User: The target is from Saccharomyces cerevisiae transcription initiation factor TFIID subunit 14: SVKGSVDLEKLAFGLTKLNEDDLVGVVQMVTDNKTPEMNVTNNVEEGEFIIDLYSLPEGLLKSLWDYVKKNT

The starting antibody Fv is: VH: QVQLVQSGAEVKKPGASVKVSCKASGYTFTDFAISWVRQAPGQGIEWMGWILPYNGKTNYAQKVQGRVTMTTDRSTSTAYMDLRSLRSDDTAVYYCARFPSPTDPYKFVHSKRAVWGQGTTVTVSS VL: DVVMTQSPLSLPVTLGQPASISCRSSQSLVGSNGAPYLNWFQQRPGQSPRRLIYKISNRSSGVPDRFSGSGSGTDFTLKISRVEAEDVGFYYCMQATLLPYTFGGGTKVEIK

Co-folded model of the target and the binder:
């Protein structure tokens, strides 16, 4: 449930609390830092965005956590 | 496109069981919980429970606890709801649905689209 | 269980006029351990329900911008800015924050 210094369950819950405008920032952050090892789905046509948090590098996880804390 | 297609209508006698299927397509089946709800004639909607296809975990509404079993078959992307010891007040249209809620504690899932199956009418009469 | 109370139960409206539906929960839906999963569904005559609004105020894909949701805590509102003939049907609020998930009793919208 923790990867690096980030509690993934808390991060997942925090992400659900973001409004649509702030979620755009998450999509951008993940897209800008995408690597082949990351399991991310961004299906614009179906309006679906799915992140396997465990597949993200620790630096990106910390950035996402900081973003969630700032915007919730 | 995302679809949930349910099995056909059933007519049952009190005391029997019914098993309704819900075949999912157009998305990764293990990414979302499948909820089951029902709507009795002329009444509102009642949530019965959900199943998480990823690990088979379930949560059942108290009113049906002990009489319902929800399962999935990941190889066919199909969810099942088995309701036992049927009574006349179980007569309803049963729906499967994908509701927007967290399913896997290590995944963030966001969807602008909710999907309901077409409904399965179950009639329980003597 | 969280009780969801909708008002009005029946809402006759004139085409082109606004409509407003209220939903109240018996417990706060945005407490310290709850996600704000308050949804609005539309069920047209003879059809399955479809989601209009999720997480209080977000429109689902394909939902016209005349539909909007608002609210917090225990009080939530669905508004239709200009009612069209296709808007006839039942509307339900639903909370998916606390188990068991629960629905409001429904509001029938019809053209007078």
């Amino acid at each position: 449930s923790v990867k690096g210094s980030v509690d993934l369950e808390k991060l997942a819950f925090g992400l659900t609390k973001l409004n649509e405008d702030d979620l755009v920032g998450v999509v951008q952050m993940v897209t800008d830092n995408k690597t082949p090892e990351m399991n991310v789905t961004n299906n614009v046509e179906e309006g679906e965005f799915i992140i396997d948090l465990y597949s993200l590098p620790e630096g990106l996880l910390k950035s996402l956590w900081d973003y969630v804390k700032k915007n919730t | 496109q995302v679809q949930l297609v349910q099995s056909g209508a059933e007519v049952k006698k009190p005391g029997a069981s019914v098993k309704v299927s819900c075949k999912a397509s157009g998305y990764t089946f293990t990414d979302f919980a499948i909820s089951w709800v029902r709507q009795a004639p002329g009444q509102g909607i009642e949530w019965m429970g959900w199943i998480l296809p990823y690990n088979g975990k379930t949560n059942y509404a108290q009113k049906v606890q002990g009489r319902v079993t929800m399962t999935t078959d990941r190889s066919t992307s199909t969810a099942y709801m088995d309701l036992r010891s049927l009574r006349s007040d179980d007569t309803a249209v049963y729906y499967c649905a994908r509701f927007p809620s967290p399913t896997d504690p290590y995944k963030f899932v966001h969807s602008k689209r909710a999907v309901w199956g077409q409904g399965t009418t179950v009639t329980v009469s003597s | 269980d969280v009780v969801m109370t909708q008002s009005p139960l029946s809402l006759p409206v004139t085409l082109g006029q606004p409509a407003s539906i209220s939903c109240r929960s018996s417990q706060s839906l945005v407490g310290s351990n709850g996600a704000p999963y308050l949804n609005w569904f539309q069920q047209r005559p003879g059809q399955s329900p479809r989601r209009l609004i999720y997480k209080i105020s977000n429109r689902s894909s394909g939902v016209p911008d005349r539909f909007s949701g608002s609210g917090s805590g225990t009080d939530f509102t669905l508004k239709i800015s200009r009612v069209e003939a296709e808007d006839v049907g039942f509307y339900y609020c639903m909370q998916a924050t606390l188990l068991p998930y629960t629905f409001g009793g429904g509001t029938k919208v019809e053209i007078k």

Where does it sit?

Expert: Heavy CDR-H3 pairs backbone to backbone with the target stretch from Gly47 to Leu53, mostly a strand, while the light chain lies by target Thr16 and Glu20. Numbering is sequential along each chain. All structures and binding effects here are computed, not measured. Each trial is compared with the reference, the best design so far.

User: Heavy Arg98 forms a salt bridge with target Glu48, and light Tyr54 hydrogen-bonds to target Glu20. What's the verdict on heavy p.Arg98His with light p.Tyr54Phe?

Expert: Unfavourable, with weaker predicted binding. Neither new residue holds a steady contact. Histidine is shorter and mostly uncharged, and phenylalanine lacks the hydroxyl, so either swap could be responsible.

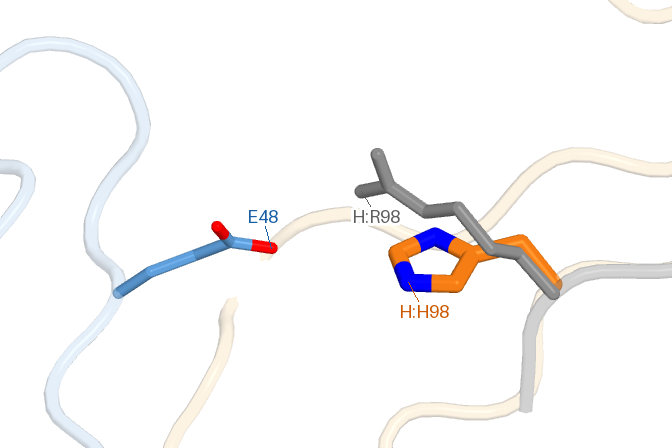
Heavy p.Arg98His near target Glu48, with the old binder overlaid on the new pose, the old side chain gray, the new orange and the target blue. These views use one predicted model apiece and draw its polar contacts as dashes; a bond that most other predictions lack is treated as absent in the text.

User: Heavy His110 contacts target Glu20, Leu23 and Phe49, and heavy Arg113 pairs with target Glu46. Are heavy p.His110Phe and p.Arg113Phe worth it?

Expert: Probably not; binding is predicted to fall sharply. No reliable pose emerges. Phenylalanine can supply neither a side-chain hydrogen bond nor a salt bridge, which may matter beside these glutamates.

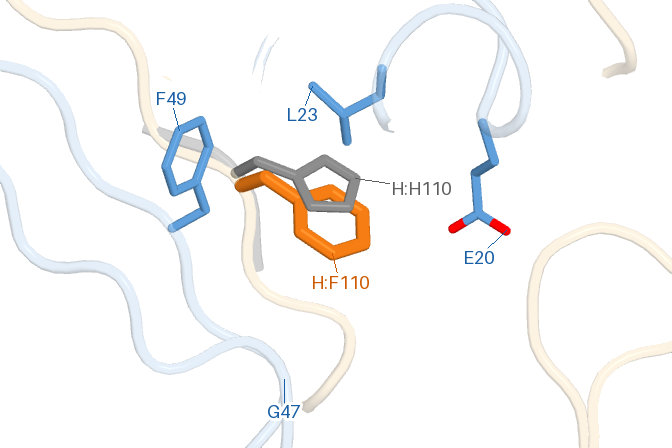
Heavy p.His110Phe with target Glu20, Leu23, Gly47 and Phe49.

User: Heavy Pro105 rests against target Glu9, light Tyr54 bonds to target Glu20, and light Ser61 has no steady partner. Is binding better with heavy p.Pro105Glu plus light p.Tyr54His and p.Ser61Glu?

Expert: No, it is predicted to be far worse, and the placement is uncertain. Added negative charge may be repelled by this acidic site.

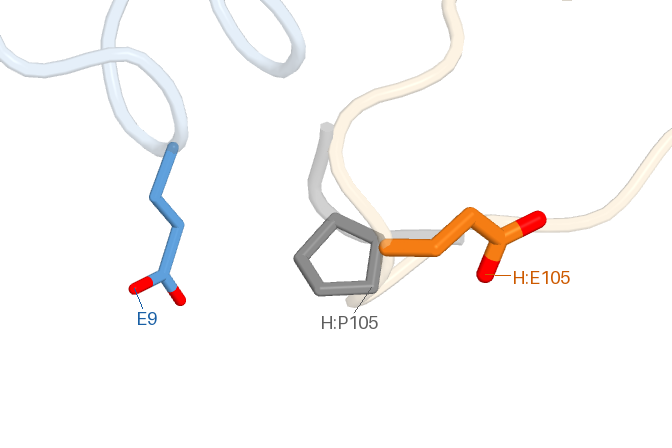
Heavy p.Pro105Glu beside target Glu9.

User: Heavy Pro102 makes no steady contact, and heavy Ser111 grazes target Gly47 and Glu48. What's the verdict on heavy p.Pro102Ser with p.Ser111Asp?

Expert: Very unfavourable, with much weaker predicted binding and no dependable pose. Aspartate may repel target Glu48, or losing proline may loosen the loop.

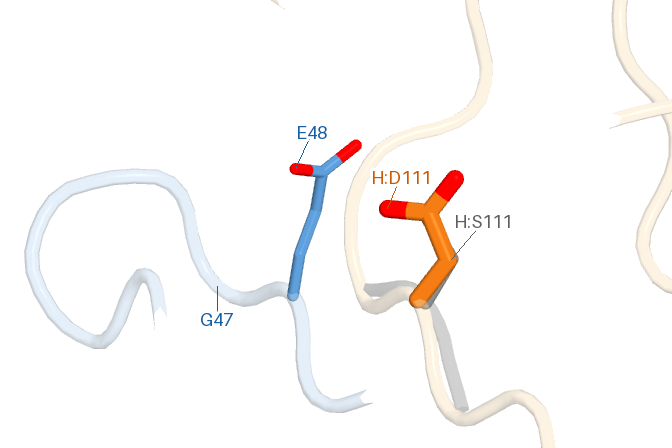
Heavy p.Ser111Asp beside target Gly47 and Glu48.

User: Heavy Asp31, Arg98 and Pro105 meet target Ile50, Glu48 and Glu9, respectively. Are heavy p.Asp31Gln, p.Arg98Ser and p.Pro105Met worth making?

Expert: Probably not; a large drop in binding is predicted. The new contacts are unresolved, but losing arginine's charge and proline's rigidity are plausible costs.

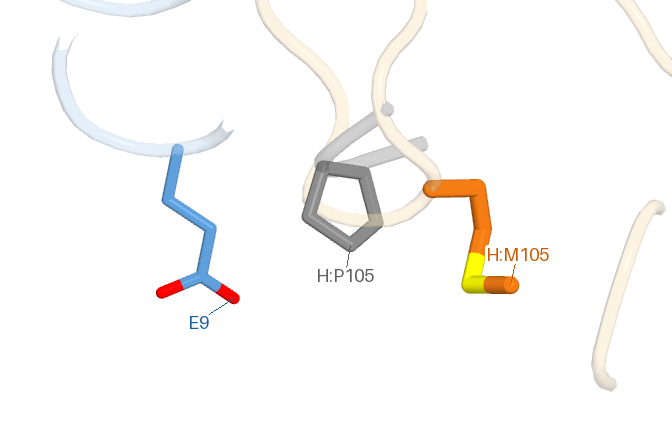
Heavy p.Pro105Met beside target Glu9.

User: Heavy Val109 lies against target Ile50. Light Ala35 brushes target Phe13 and Thr16, and light Tyr37 rests on that threonine. Does it bind better with heavy p.Val109Trp plus light p.Ala35Met and p.Tyr37Thr?

Expert: No, far worse in the prediction, with no trustworthy placement. Tryptophan and methionine may crowd the interface, while threonine lacks tyrosine's reach.

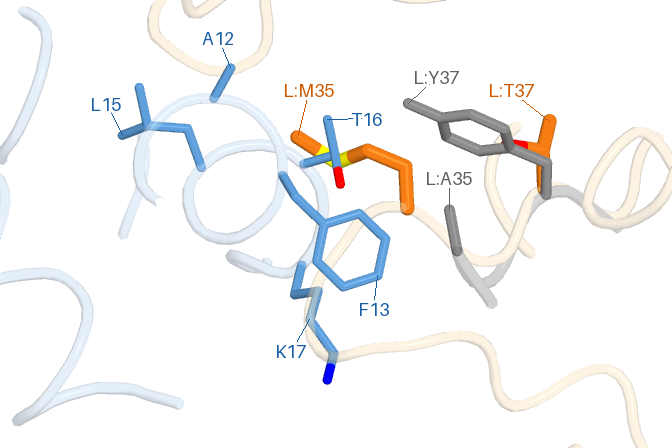
Light p.Ala35Met and p.Tyr37Thr overlaid on the earlier pose, near target Phe13, Thr16 and Lys17.

User: Heavy Asp31 touches target Ile50, light Tyr37 touches target Thr16, and light Ser61 has no partner. What's the verdict on heavy p.Asp31Gly plus light p.Tyr37Ser and p.Ser61Thr?

Expert: Unfavourable: predicted binding is much weaker, and the pose is unsettled. Shrinking the contacting side chains probably removes useful packing.

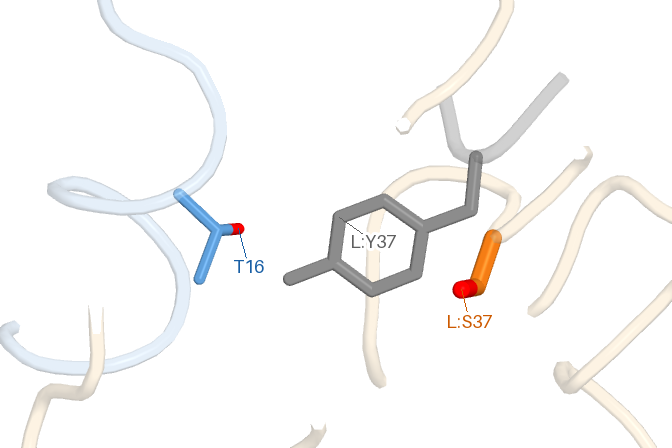
Light p.Tyr37Ser beside target Thr16.

User: Heavy Lys107 lies against target Asp52, and heavy Phe108 nestles among target Leu15, Thr16, Leu23, Phe49 and Ile51. Are heavy p.Lys107Arg and p.Phe108Trp worth it?

Expert: Probably not; binding is expected to fall steeply. No reliable pose shows why. Tryptophan may be too large for that hydrophobic pocket, though arginine could contribute.

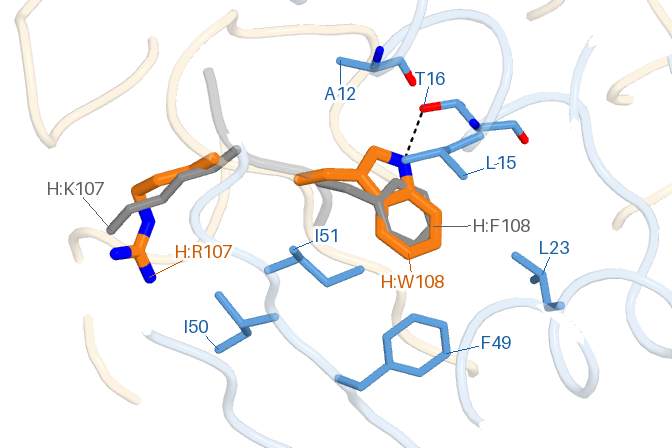
Heavy p.Phe108Trp and p.Lys107Arg with target Leu15, Thr16, Leu23, Phe49 and Ile51.

User: Light Gly34 grazes target Phe13, light Lys55 hydrogen-bonds to the target Thr16 backbone, and light Ser61 is unengaged. Is binding better with light p.Gly34Glu, p.Lys55Arg and p.Ser61Tyr?

Expert: No, it is predicted to be about the same, so the reference stays. Arginine keeps the bond and adds packing against target Thr16. Glutamate and tyrosine only skim target Phe13 and Glu45, respectively, probably adding little.

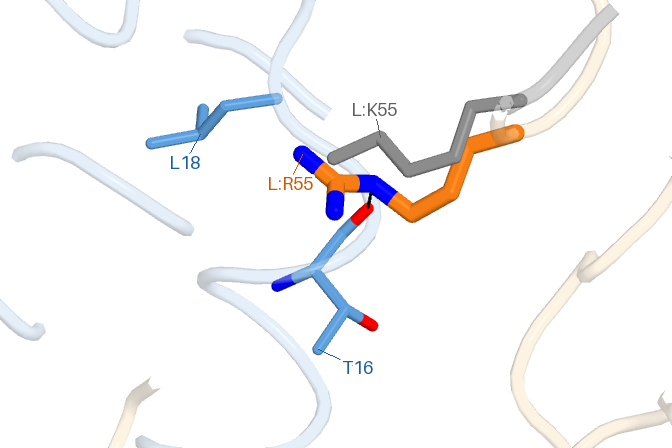
Light p.Lys55Arg with target Thr16 and Leu18.

User: Light Tyr37 and Tyr54 meet target Thr16 and Glu20, respectively. What's the verdict on light p.Tyr37Arg with p.Tyr54Asp?

Expert: Unfavourable, with weaker modelled binding. Neither replacement keeps a steady contact, and extra heavy-chain packing elsewhere apparently fails to compensate.

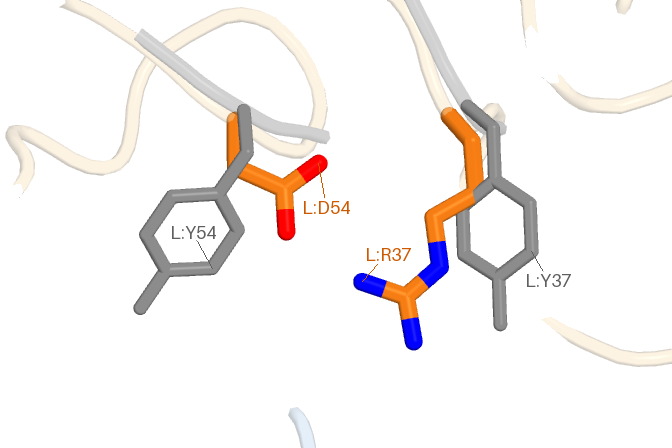
Light p.Tyr37Arg and p.Tyr54Asp, with the old binder overlaid on the new pose.

User: Heavy Tyr106 touches target Ser1 and Leu8 and pairs backbones with target Leu53. Light Ala35 brushes target Phe13 and Thr16. Are heavy p.Tyr106Ser and light p.Ala35Pro worth it?

Expert: Probably, yes. A gain in binding is predicted, and this becomes the reference. Serine keeps the backbone bond, proline keeps the glancing contacts, and heavy Phe32 now meets target Glu48 and Ile50. The tyrosine ring seems dispensable and proline may steady its loop, but their effects can't be separated.

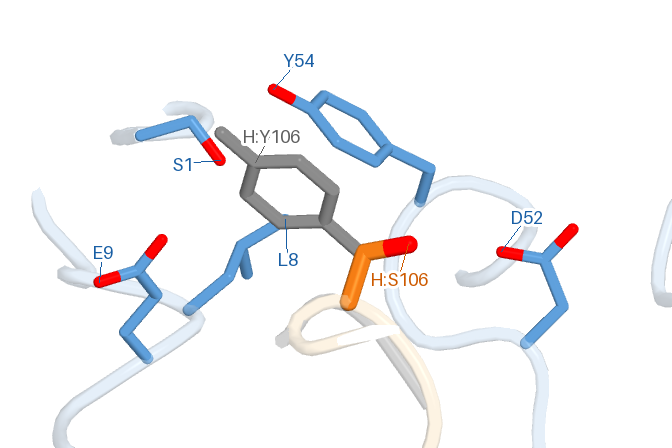
Heavy p.Tyr106Ser with target Ser1, Leu8, Glu9, Asp52 and Tyr54.

User: Neither heavy Pro100 nor light Asn33 steadily touches the target. Does it bind better with heavy p.Pro100Asn and light p.Asn33Asp?

Expert: Yes, better by prediction, and both swaps join the reference. Asparagine makes no steady contact, and aspartate just grazes target Phe13. Heavy Lys112 gains packing against target Gly47, and heavy His110 regains its starting bond to target Glu20. The swapped residues' own contacts don't explain the gain; loop shape might.

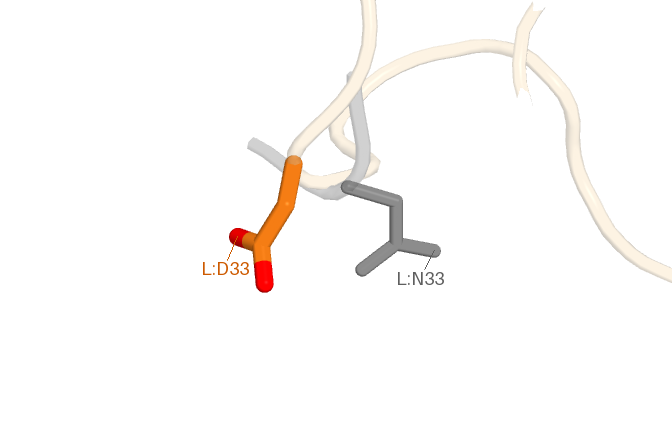
Close-up of light p.Asn33Asp.

User: Heavy Val109 rests on target Ile50, and light Asp33 skims target Phe13. What's the verdict on heavy p.Val109Met with light p.Asp33Phe?

Expert: Very unfavourable for predicted binding. Methionine still meets target Ile50, while phenylalanine has no steady partner. Heavy Ser111 and Lys112 gain polar contacts with target Glu48 and Glu20, but light Tyr54 loses packing against target Glu20, and light Lys55 its bond to target Leu18. Branched valine may suit strand pairing better, or the aspartate may matter indirectly.

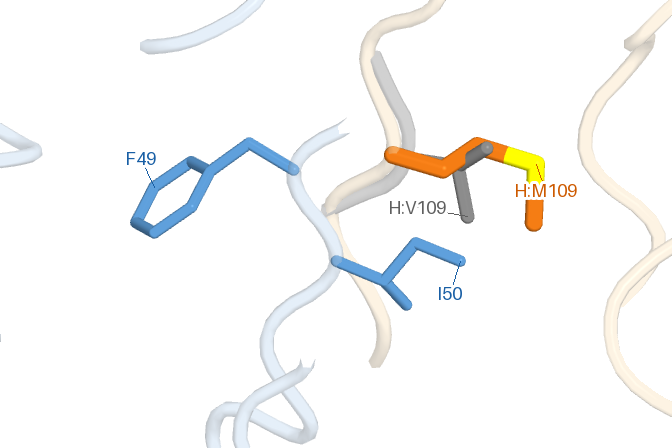
Heavy p.Val109Met with target Phe49 and Ile50.

User: Heavy Lys57 and Asn100 lack steady contacts, while heavy His110 bonds to target Glu20 and Phe49 and touches target Leu23. Are heavy p.Lys57Asn, p.Asn100Pro and p.His110Phe worth it?

Expert: Probably not; a large loss of binding is predicted. Phenylalanine keeps histidine's contacts except the bond to target Glu20, the other swapped positions stay unengaged, and the surroundings shift as in the previous trial. Losing histidine's polarity or restoring proline could be the cost.

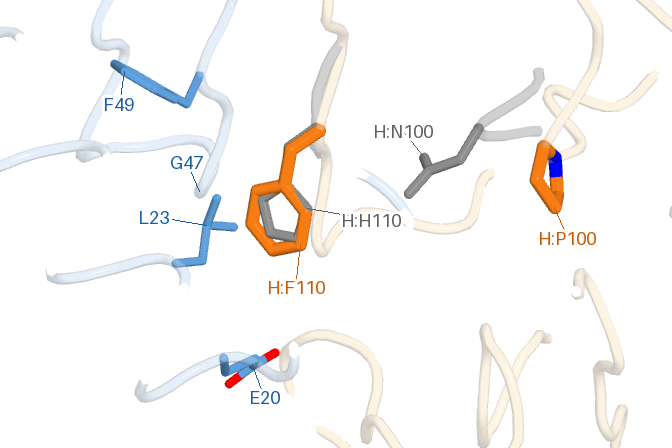
Heavy p.His110Phe and p.Asn100Pro with target Glu20, Leu23, Gly47 and Phe49.

User: Heavy Tyr27 grazes target Glu48, while heavy Asn55 and light Gly31 have no steady partners. Is binding better with heavy p.Tyr27Trp and p.Asn55Ser plus light p.Gly31Asp?

Expert: Yes, predicted binding improves, making this the reference. Tryptophan still only grazes target Glu48, and the others remain unengaged. Heavy Ser111 gains a hydrogen bond to target Glu48 and the light Val30 backbone gains one to target Lys17, while light Tyr54 and Asn58 release target Glu20. The benefit looks indirect and can't be assigned to one swap.

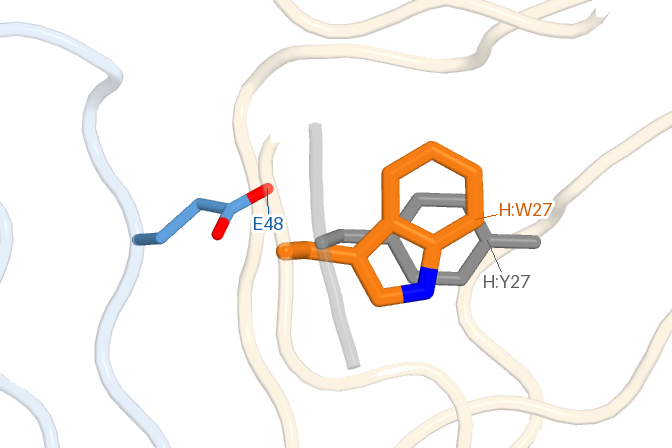
Heavy p.Tyr27Trp beside target Glu48.

User: Heavy Ser106 now contacts target Ser1, Leu8 and Leu53, heavy Phe108 fills its pocket, and light Tyr37 rests on target Thr16. What's the verdict on heavy p.Ser106Asn and p.Phe108Tyr plus light p.Tyr37Arg?

Expert: Unfavourable, with far weaker predicted binding. Both heavy positions keep their contacts, and asparagine adds a bond to the target Ser1 backbone. However, arginine scarcely reaches target Thr16, light Pro35 and Pro36 lose their packing there, and light Val30 loses its bond to target Lys17. That loosening, or burying tyrosine's hydroxyl in a greasy pocket, may explain it.

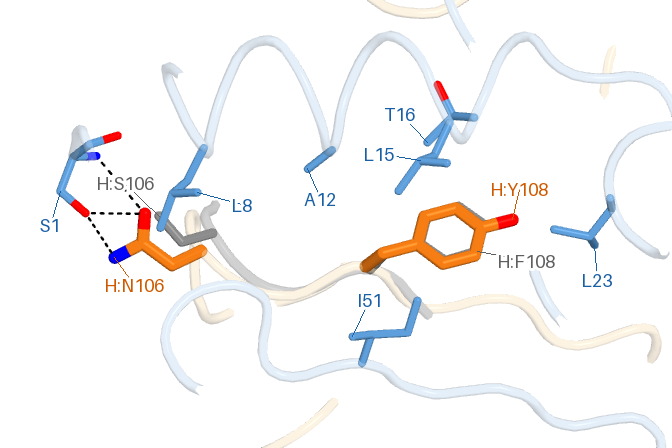
Heavy p.Phe108Tyr and p.Ser106Asn with target Ser1, Leu8, Leu15, Thr16, Leu23 and Ile51.

User: Which design comes out best?

Expert: The one carrying heavy p.Tyr27Trp, p.Asn55Ser, p.Pro100Asn and p.Tyr106Ser with light p.Gly31Asp, p.Asn33Asp and p.Ala35Pro. It has a confidently modelled interface and is predicted to bind far better than the start: VH: QVQLVQSGAEVKKPGASVKVSCKASGWTFTDFAISWVRQAPGQGIEWMGWILPYSGKTNYAQKVQGRVTMTTDRSTSTAYMDLRSLRSDDTAVYYCARFNSPTDPSKFVHSKRAVWGQGTTVTVSS VL: DVVMTQSPLSLPVTLGQPASISCRSSQSLVDSDGPPYLNWFQQRPGQSPRRLIYKISNRSSGVPDRFSGSGSGTDFTLKISRVEAEDVGFYYCMQATLLPYTFGGGTKVEIK

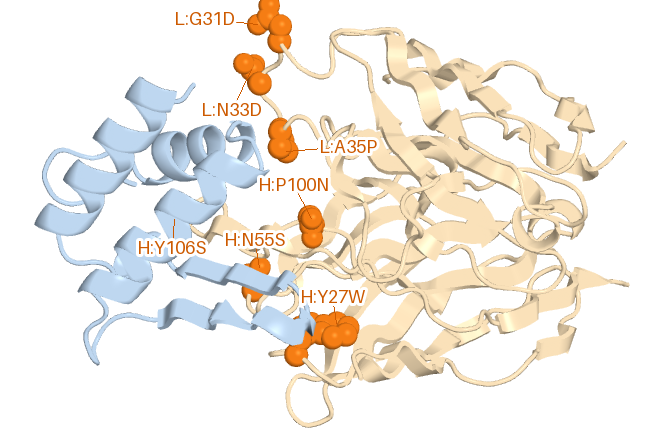
The whole final complex, with the target pale blue, the binder pale orange and changed side chains as orange spheres.

User: What does this target want from a binder?

Expert: The predictions favour a CDR-H3 whose backbone pairs with the target through heavy positions 106, 108, 110 and 112. Along it, they favour small Ser106, Phe108 in the hydrophobic pocket, compact Val109 against target Ile50 and His110 against target Leu23. Heavy Arg98 and Arg113 offer positive charge to target Glu48 and Glu46, with neutral heavy Ser111 also bonding to the former. Light Pro35, Pro36 and aromatic Tyr37 cover target Thr16, whose backbone accepts a bond from lysine or arginine at light position 55. Bonds to target Glu20 seem optional, since the best design lacks them.

The predictions disfavour designs that enlarge heavy Phe108 or Val109, put phenylalanine at heavy position 110, remove those arginines, replace light Tyr37 or Tyr54, or add acids at heavy positions 105 or 111. Every swap comes with others, so each preference remains an inference.